# Mutations in an antibody Fv against protein phosphatase 5

The target is a segment of the catalytic subunit of protein phosphatase 5, a serine/threonine phosphatase. The site is mostly helical, mixing hydrophobic and charged side chains beside glycine-containing loops.

Target sequence: AKDYENAIKFYSQAIELNPSNAIYYGNRSLAYLRTECYGYALADATRAIELDKKYIKGYYRRAASNMALGKFRAALRDYETILSGSVGQGEGPGP

Starting Fv: VH: EVQLLESGGGLEQPGGSLRLSCVVSGFTFRDYTMNWVRQAPGKGLEWVAIIFTYVPKTYHADSVKGRFTISRDDSKNTLFLQMNNLRAEDTAVYYCTTETYSRSGEGFAFWGQGTLVTVSS VL: DIVMTQSPLSLPVSPGEPASISCRSTQSLLVNGYNELDWYLQKPGQSPQLLIYLASKRASGVPDRFSGSGSGTYFTLKISRVEAEDFGVYYCVQGLTAPLTFGQGTKLEIK

Antibody residues carry the prefix H: (heavy chain) or L: (light chain), while target residues have none. Numbering is sequential along each chain. All structures and outcomes are computed, and none has been tested by experiment. Each variant is made from, and compared with, the template, meaning the best design so far.

## H:p.Arg103Pro

H:p.Arg103Pro underperforms in silico. In CDR-H3, H:Arg103 only grazes Glu80, and the variant has no reliable pose. Proline may distort the loop as well as removing a charge complementary to the glutamate.

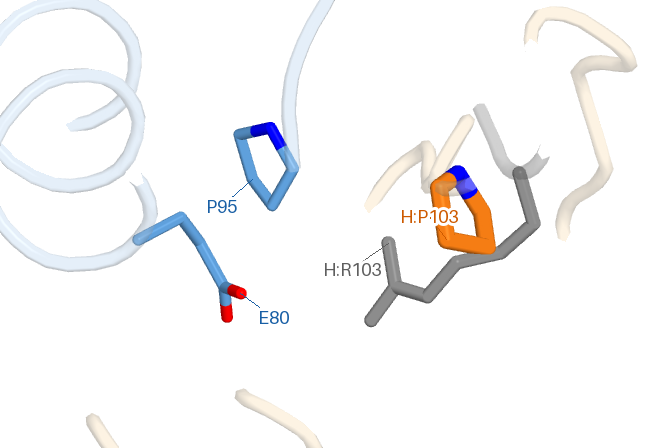
H:p.Arg103Pro is overlaid on the earlier pose near Glu80 and Pro95, with the old side chain gray, the new orange and target residues blue. Dashes in these pictures mark polar contacts in a single prediction; the text follows the consensus of the predictions, so the two can differ.

## H:p.Phe52Leu

H:p.Phe52Leu scores level with the template, which stays. In CDR-H2, H:Phe52 lies against Met67, Phe72 and Leu76. Leucine gives up Leu76, and H:Tyr54 loses Leu76 and Tyr79, while L:Asn32 gains Arg62. A smaller hydrophobe apparently suffices to cover Met67 and Phe72.

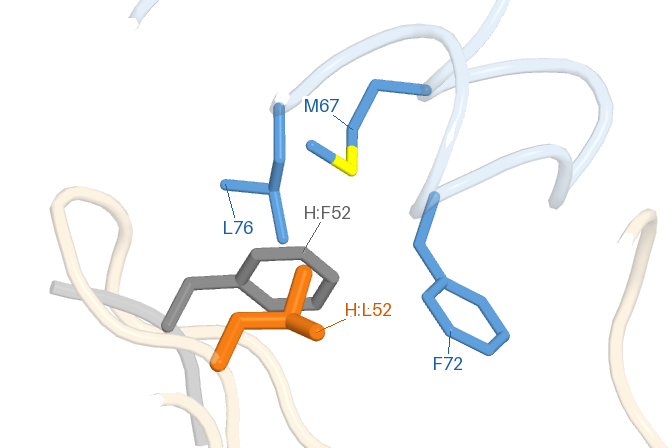
H:p.Phe52Leu is shown with Met67, Phe72 and Leu76.

## H:p.Tyr54Asp

H:p.Tyr54Asp is predicted to bind worse. The CDR-H2 tyrosine rests on Leu76, Tyr79 and Leu83 and hydrogen-bonds to Glu80, whereas the variant cannot be placed with confidence. A short carboxylate probably suits neither the hydrophobic patch nor its acidic neighbor.

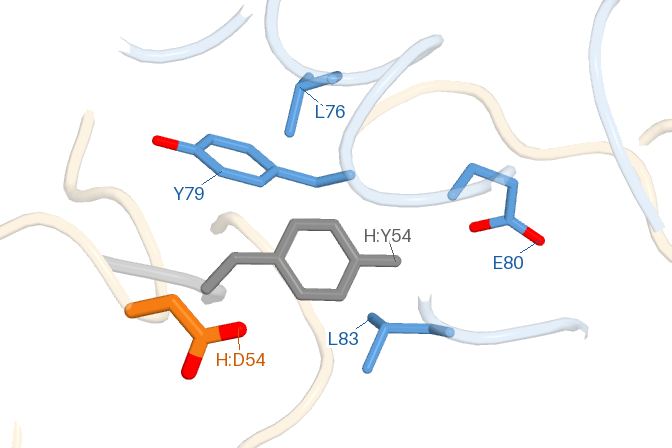
H:p.Tyr54Asp appears beside Leu76, Tyr79, Glu80 and Leu83.

## H:p.Thr100Ser

H:p.Thr100Ser brings a predicted loss and leaves the pose uncertain. The threonine's marginal contact with Arg73 does not explain this, though its methyl group may help shape CDR-H3.

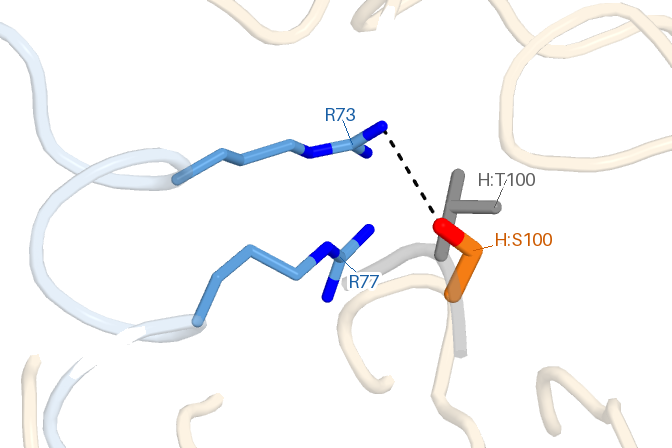
Arg73 and Arg77 accompany H:p.Thr100Ser.

## H:p.Arg103Asn

H:p.Arg103Asn scores below the template. The arginine skims Glu80, and no dependable pose emerges with asparagine. Since asparagine lacks proline's backbone constraint, the shared loss suggests that arginine's charge or reach matters.

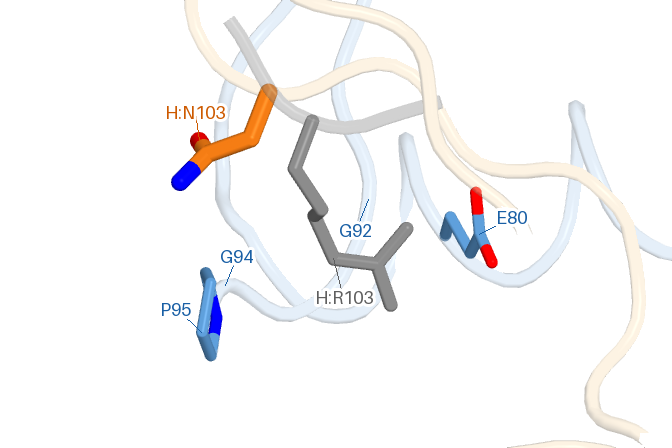
H:p.Arg103Asn is drawn with Glu80, Gly92, Gly94 and Pro95.

## L:p.Tyr34Ile

L:p.Tyr34Ile leaves predicted binding about the same and is not kept. In CDR-L1, the tyrosine contacts Arg77 and Gly92 and hydrogen-bonds to the Gly92 backbone. Isoleucine retains only Arg77, and L:Glu36 stops packing against Arg73. The link to the target's loop seems dispensable.

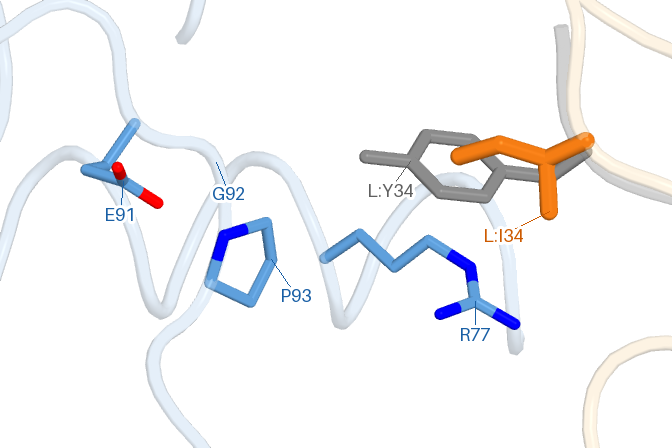
L:p.Tyr34Ile is shown with Arg77, Glu91, Gly92 and Pro93.

## H:p.Tyr59Val/H:p.Thr100Gln/L:p.Gly95Ile

H:p.Tyr59Val/H:p.Thr100Gln/L:p.Gly95Ile underperforms in silico. In the template, H:Tyr59 of CDR-H2 leans on Phe72, while H:Thr100 and L:Gly95 of CDR-L3 just reach Arg73. The variant has no trustworthy pose, and no single mutation can be blamed.

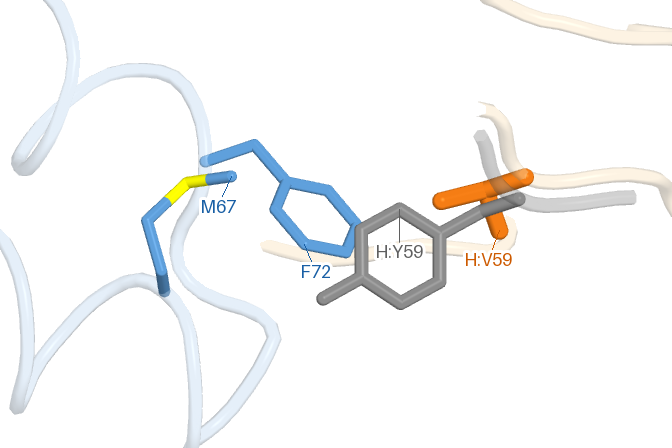
H:p.Tyr59Val appears with Met67 and Phe72.

## L:p.Asn32Gln

L:p.Asn32Gln is predicted to bind better and becomes the template. The CDR-L1 asparagine scarcely meets Arg62, but glutamine lies against it and hydrogen-bonds to Asn66. The extra methylene plausibly brings the amide within range. Elsewhere, H:Ile50 loses Phe72, and L:Thr97 trades its hydrogen bond to the Gly70 backbone for packing.

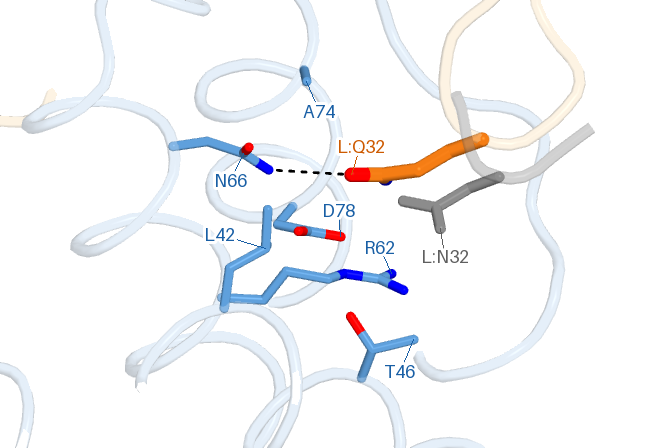
L:p.Asn32Gln is shown among target residues including Leu42, Arg62 and Asn66.

## L:p.Gly95Ala

L:p.Gly95Ala is neutral in silico and is set aside. Alanine, like glycine, only brushes Arg73, so there appears to be room for a methyl group but little for it to do.

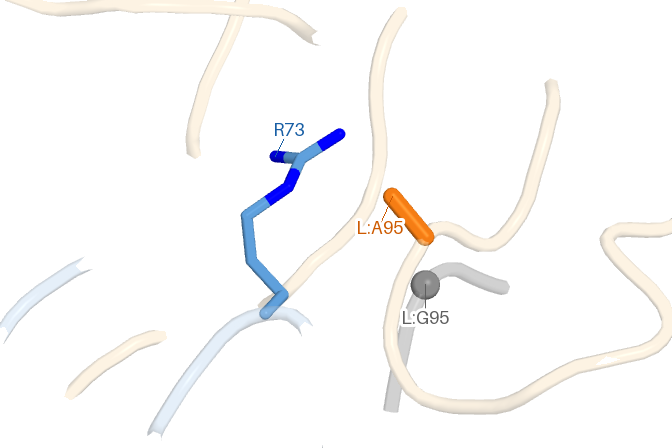
L:p.Gly95Ala is drawn beside Arg73.

## L:p.Val31His

L:p.Val31His gives a large predicted gain and joins L:Gln32 in the template. Valine makes no consistent target contact from this CDR-L1 position, whereas histidine hydrogen-bonds to Asn66 and rests against Lys71. Imidazole offers both a polar edge and a flat face, which probably suits this pair. H:Ile50 also regains Phe72, and L:Thr97 recovers its Gly70 hydrogen bond in place of packing against Gly70 and Lys71.

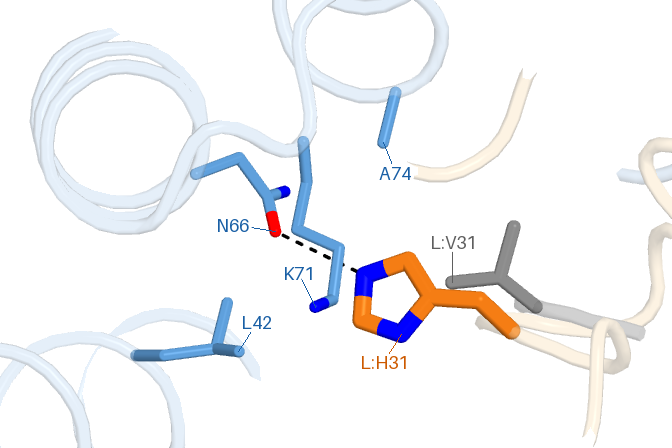
Leu42, Asn66, Lys71 and Ala74 accompany L:p.Val31His.

## H:p.Thr33Ala/H:p.Tyr101Gln/L:p.Tyr34Phe

H:p.Thr33Ala/H:p.Tyr101Gln/L:p.Tyr34Phe scores on a par with the template and is not adopted. In CDR-H1, H:Ala33 preserves threonine's contact with Leu76. In CDR-H3, H:Gln101 loses tyrosine's packing against Arg73 and Arg77. L:Phe34 holds Arg77 but releases Gly92 and Pro93, while H:Tyr59 gains Gly70. The lost contacts seem either minor or compensated.

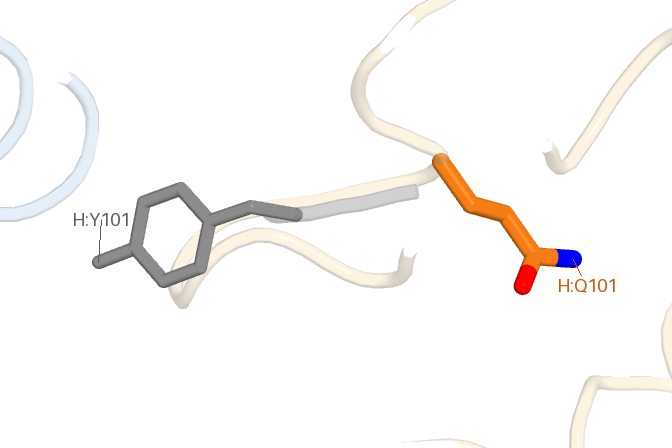
H:p.Tyr101Gln is shown with the old binder overlaid on the new pose and no target residue near enough to draw.

## L:p.Thr97Val

L:p.Thr97Val makes little predicted difference, so the template stands. In CDR-L3, threonine hydrogen-bonds to the Gly70 backbone. Valine, similar in shape but lacking the hydroxyl, instead nestles against Gly70 and Lys71, apparently an even exchange.

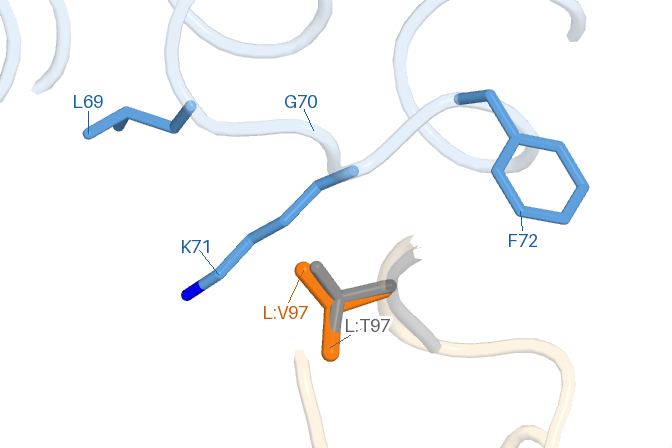
L:p.Thr97Val appears with Leu69, Gly70, Lys71 and Phe72.

## H:p.Tyr54Leu/H:p.Thr100Ser/L:p.Thr97Ile

H:p.Tyr54Leu/H:p.Thr100Ser/L:p.Thr97Ile roughly matches the template in silico and is not carried forward. H:Leu54 keeps Tyr79 and Leu83 but drops Leu76 and Glu80. H:Ser100 loses the hydrogen bond that threonine makes to Arg73 in this template, and L:Ile97 replaces the Gly70 hydrogen bond with packing against Gly70 and Lys71. Elsewhere, L:Gln32 gains packing with Arg62, H:Thr33 leaves Leu76, and L:Glu36 loses its salt bridge to Arg73. The contacts do not explain why serine, unfavorable alone earlier, is tolerated here.

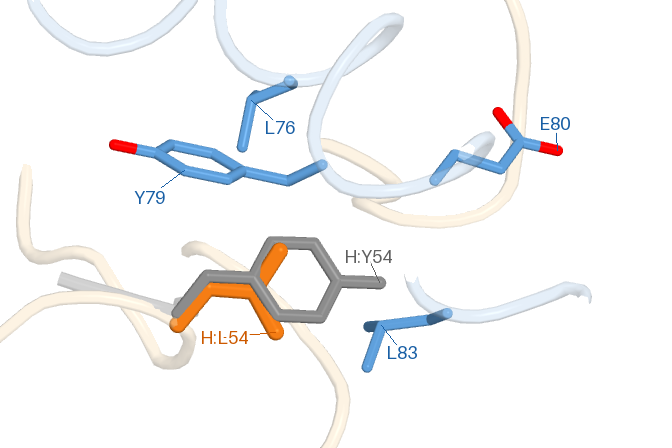
H:p.Tyr54Leu is drawn with Leu76, Tyr79, Glu80 and Leu83.

## H:p.Glu99Asp/L:p.Lys57Leu/L:p.Gly95Glu

H:p.Glu99Asp/L:p.Lys57Leu/L:p.Gly95Glu scores below the template. In CDR-H3, H:Glu99 lies against Phe72 and Arg73 and forms a salt bridge with the latter, while the shorter aspartate merely grazes Leu76. In CDR-L2, L:Leu57 loses lysine's faint contact with Pro93. L:Glu95 packs against Arg73, which glycine hardly reached. The broken salt bridge is a plausible cause, although no variant isolates it.

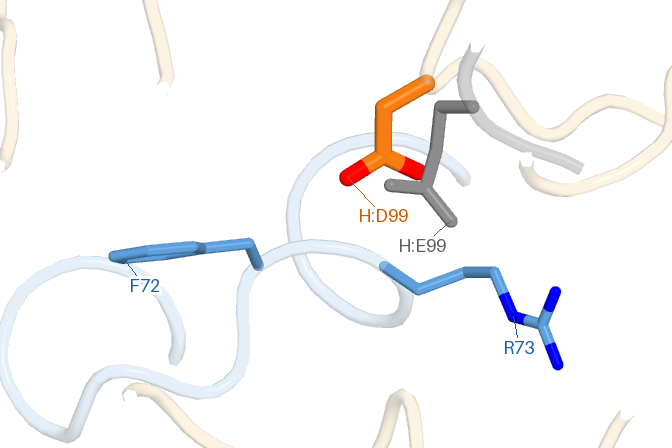
Phe72 and Arg73 accompany H:p.Glu99Asp.

## H:p.Asp31Ser/H:p.Phe52Leu/L:p.Thr97Val

H:p.Asp31Ser/H:p.Phe52Leu/L:p.Thr97Val outperforms the template in silico and replaces it. Neither H:Asp31 nor H:Ser31, in CDR-H1, steadily contacts the target. H:Leu52 keeps Met67 and Phe72 but loses Leu76, as do H:Thr33 and H:Tyr54. L:Val97 again swaps the backbone hydrogen bond for packing against Gly70 and Lys71. The leucine and valine were each neutral alone, so the gain may come from the serine or from the combination; the contacts do not say which.

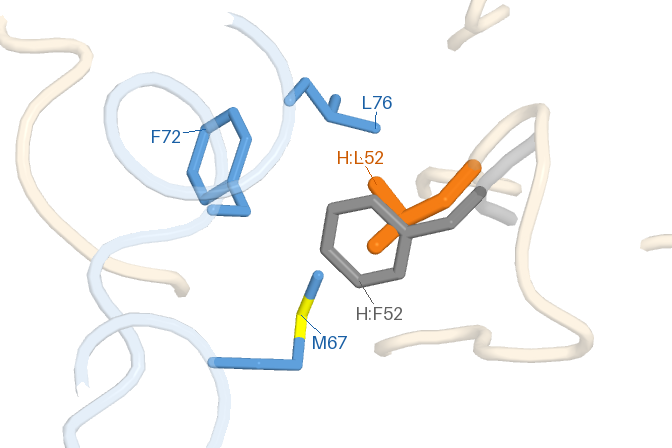
H:p.Phe52Leu appears beside Met67, Phe72 and Leu76.

## L:p.Tyr34Leu

With L:p.Tyr34Leu, predicted binding holds steady, and the template keeps tyrosine. Leucine maintains the Arg77 contact but gives up Gly92 and Pro93, and L:Lys57 also loses Pro93. As with isoleucine and phenylalanine, a hydrophobic surface against Arg77 seems sufficient.

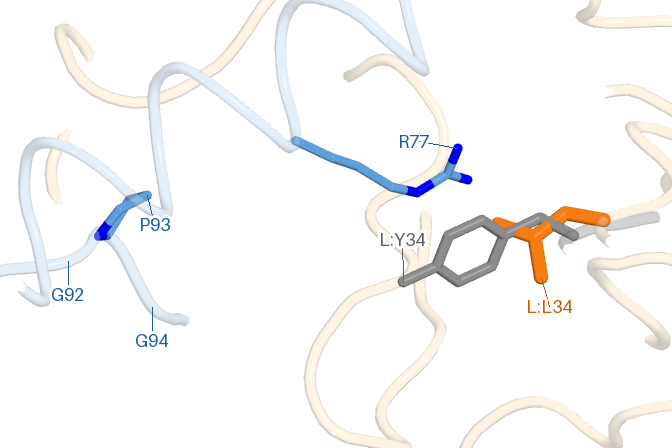
L:p.Tyr34Leu is shown with Arg77, Gly92, Pro93 and Gly94.

## H:p.Tyr54Leu

H:p.Tyr54Leu alone scores about the same as the template and is not retained. Leucine covers Tyr79, Glu80 and Leu83 as tyrosine does, and adds Leu76. H:Leu52 also reaches Leu76, while H:Tyr59 gains Gly70 and a hydrogen bond to the Met67 backbone. Perhaps offsetting this, H:Arg103 loses a salt bridge with Glu80, and L:Leu96 leaves Lys71. Given the earlier loss with aspartate, hydrophobicity seems to matter more here than aromaticity.

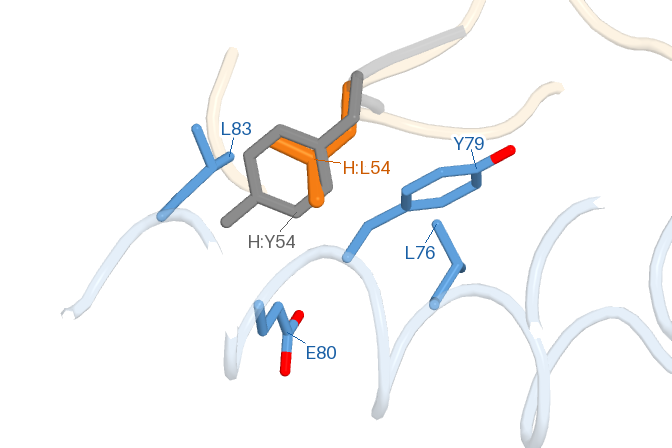
Leu76, Tyr79, Glu80 and Leu83 accompany H:p.Tyr54Leu.

## The resulting design

The best design is H:p.Asp31Ser/H:p.Phe52Leu/L:p.Val31His/L:p.Asn32Gln/L:p.Thr97Val. It is predicted to bind far better than the starting Fv, with moderate confidence in the modeled interface.

Final Fv: VH: EVQLLESGGGLEQPGGSLRLSCVVSGFTFRSYTMNWVRQAPGKGLEWVAIILTYVPKTYHADSVKGRFTISRDDSKNTLFLQMNNLRAEDTAVYYCTTETYSRSGEGFAFWGQGTLVTVSS VL: DIVMTQSPLSLPVSPGEPASISCRSTQSLLHQGYNELDWYLQKPGQSPQLLIYLASKRASGVPDRFSGSGSGTYFTLKISRVEAEDFGVYYCVQGLVAPLTFGQGTKLEIK

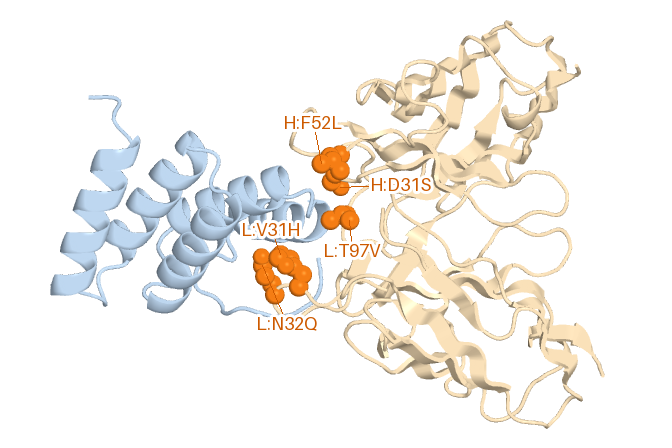
The whole complex shows the target in pale blue, the binder in pale orange and side chains that differ from the start as orange spheres.

## What this target wants from a binder

The predictions most clearly favor CDR-L1 side chains that can hydrogen-bond to Asn66: L:Gln32 and especially L:His31, which also lies against Lys71.

The hydrophobic surface formed by Met67, Phe72, Tyr79 and Leu83 is covered chiefly by H:Ile50, H:Leu52, H:Tyr54 and H:Val55. At H:52 and H:54, leucine and the original aromatic residue fare alike. L:34 accepts several sizable hydrophobes against Arg77, and L:97 accepts β-branched residues beside Gly70.

The favored models also pair charges, with H:Glu99, L:Glu36 and L:Asp38 around Arg73, L:Glu36 reaching Arg77, and H:Arg103 facing Glu80.

The predictions argue against aspartate at H:54 and proline or asparagine at H:103, and they make replacing H:Thr100 a context-dependent risk. Shortening H:Glu99 or placing a bulky residue at L:95 also warrants caution, though that evidence comes only from combined mutations.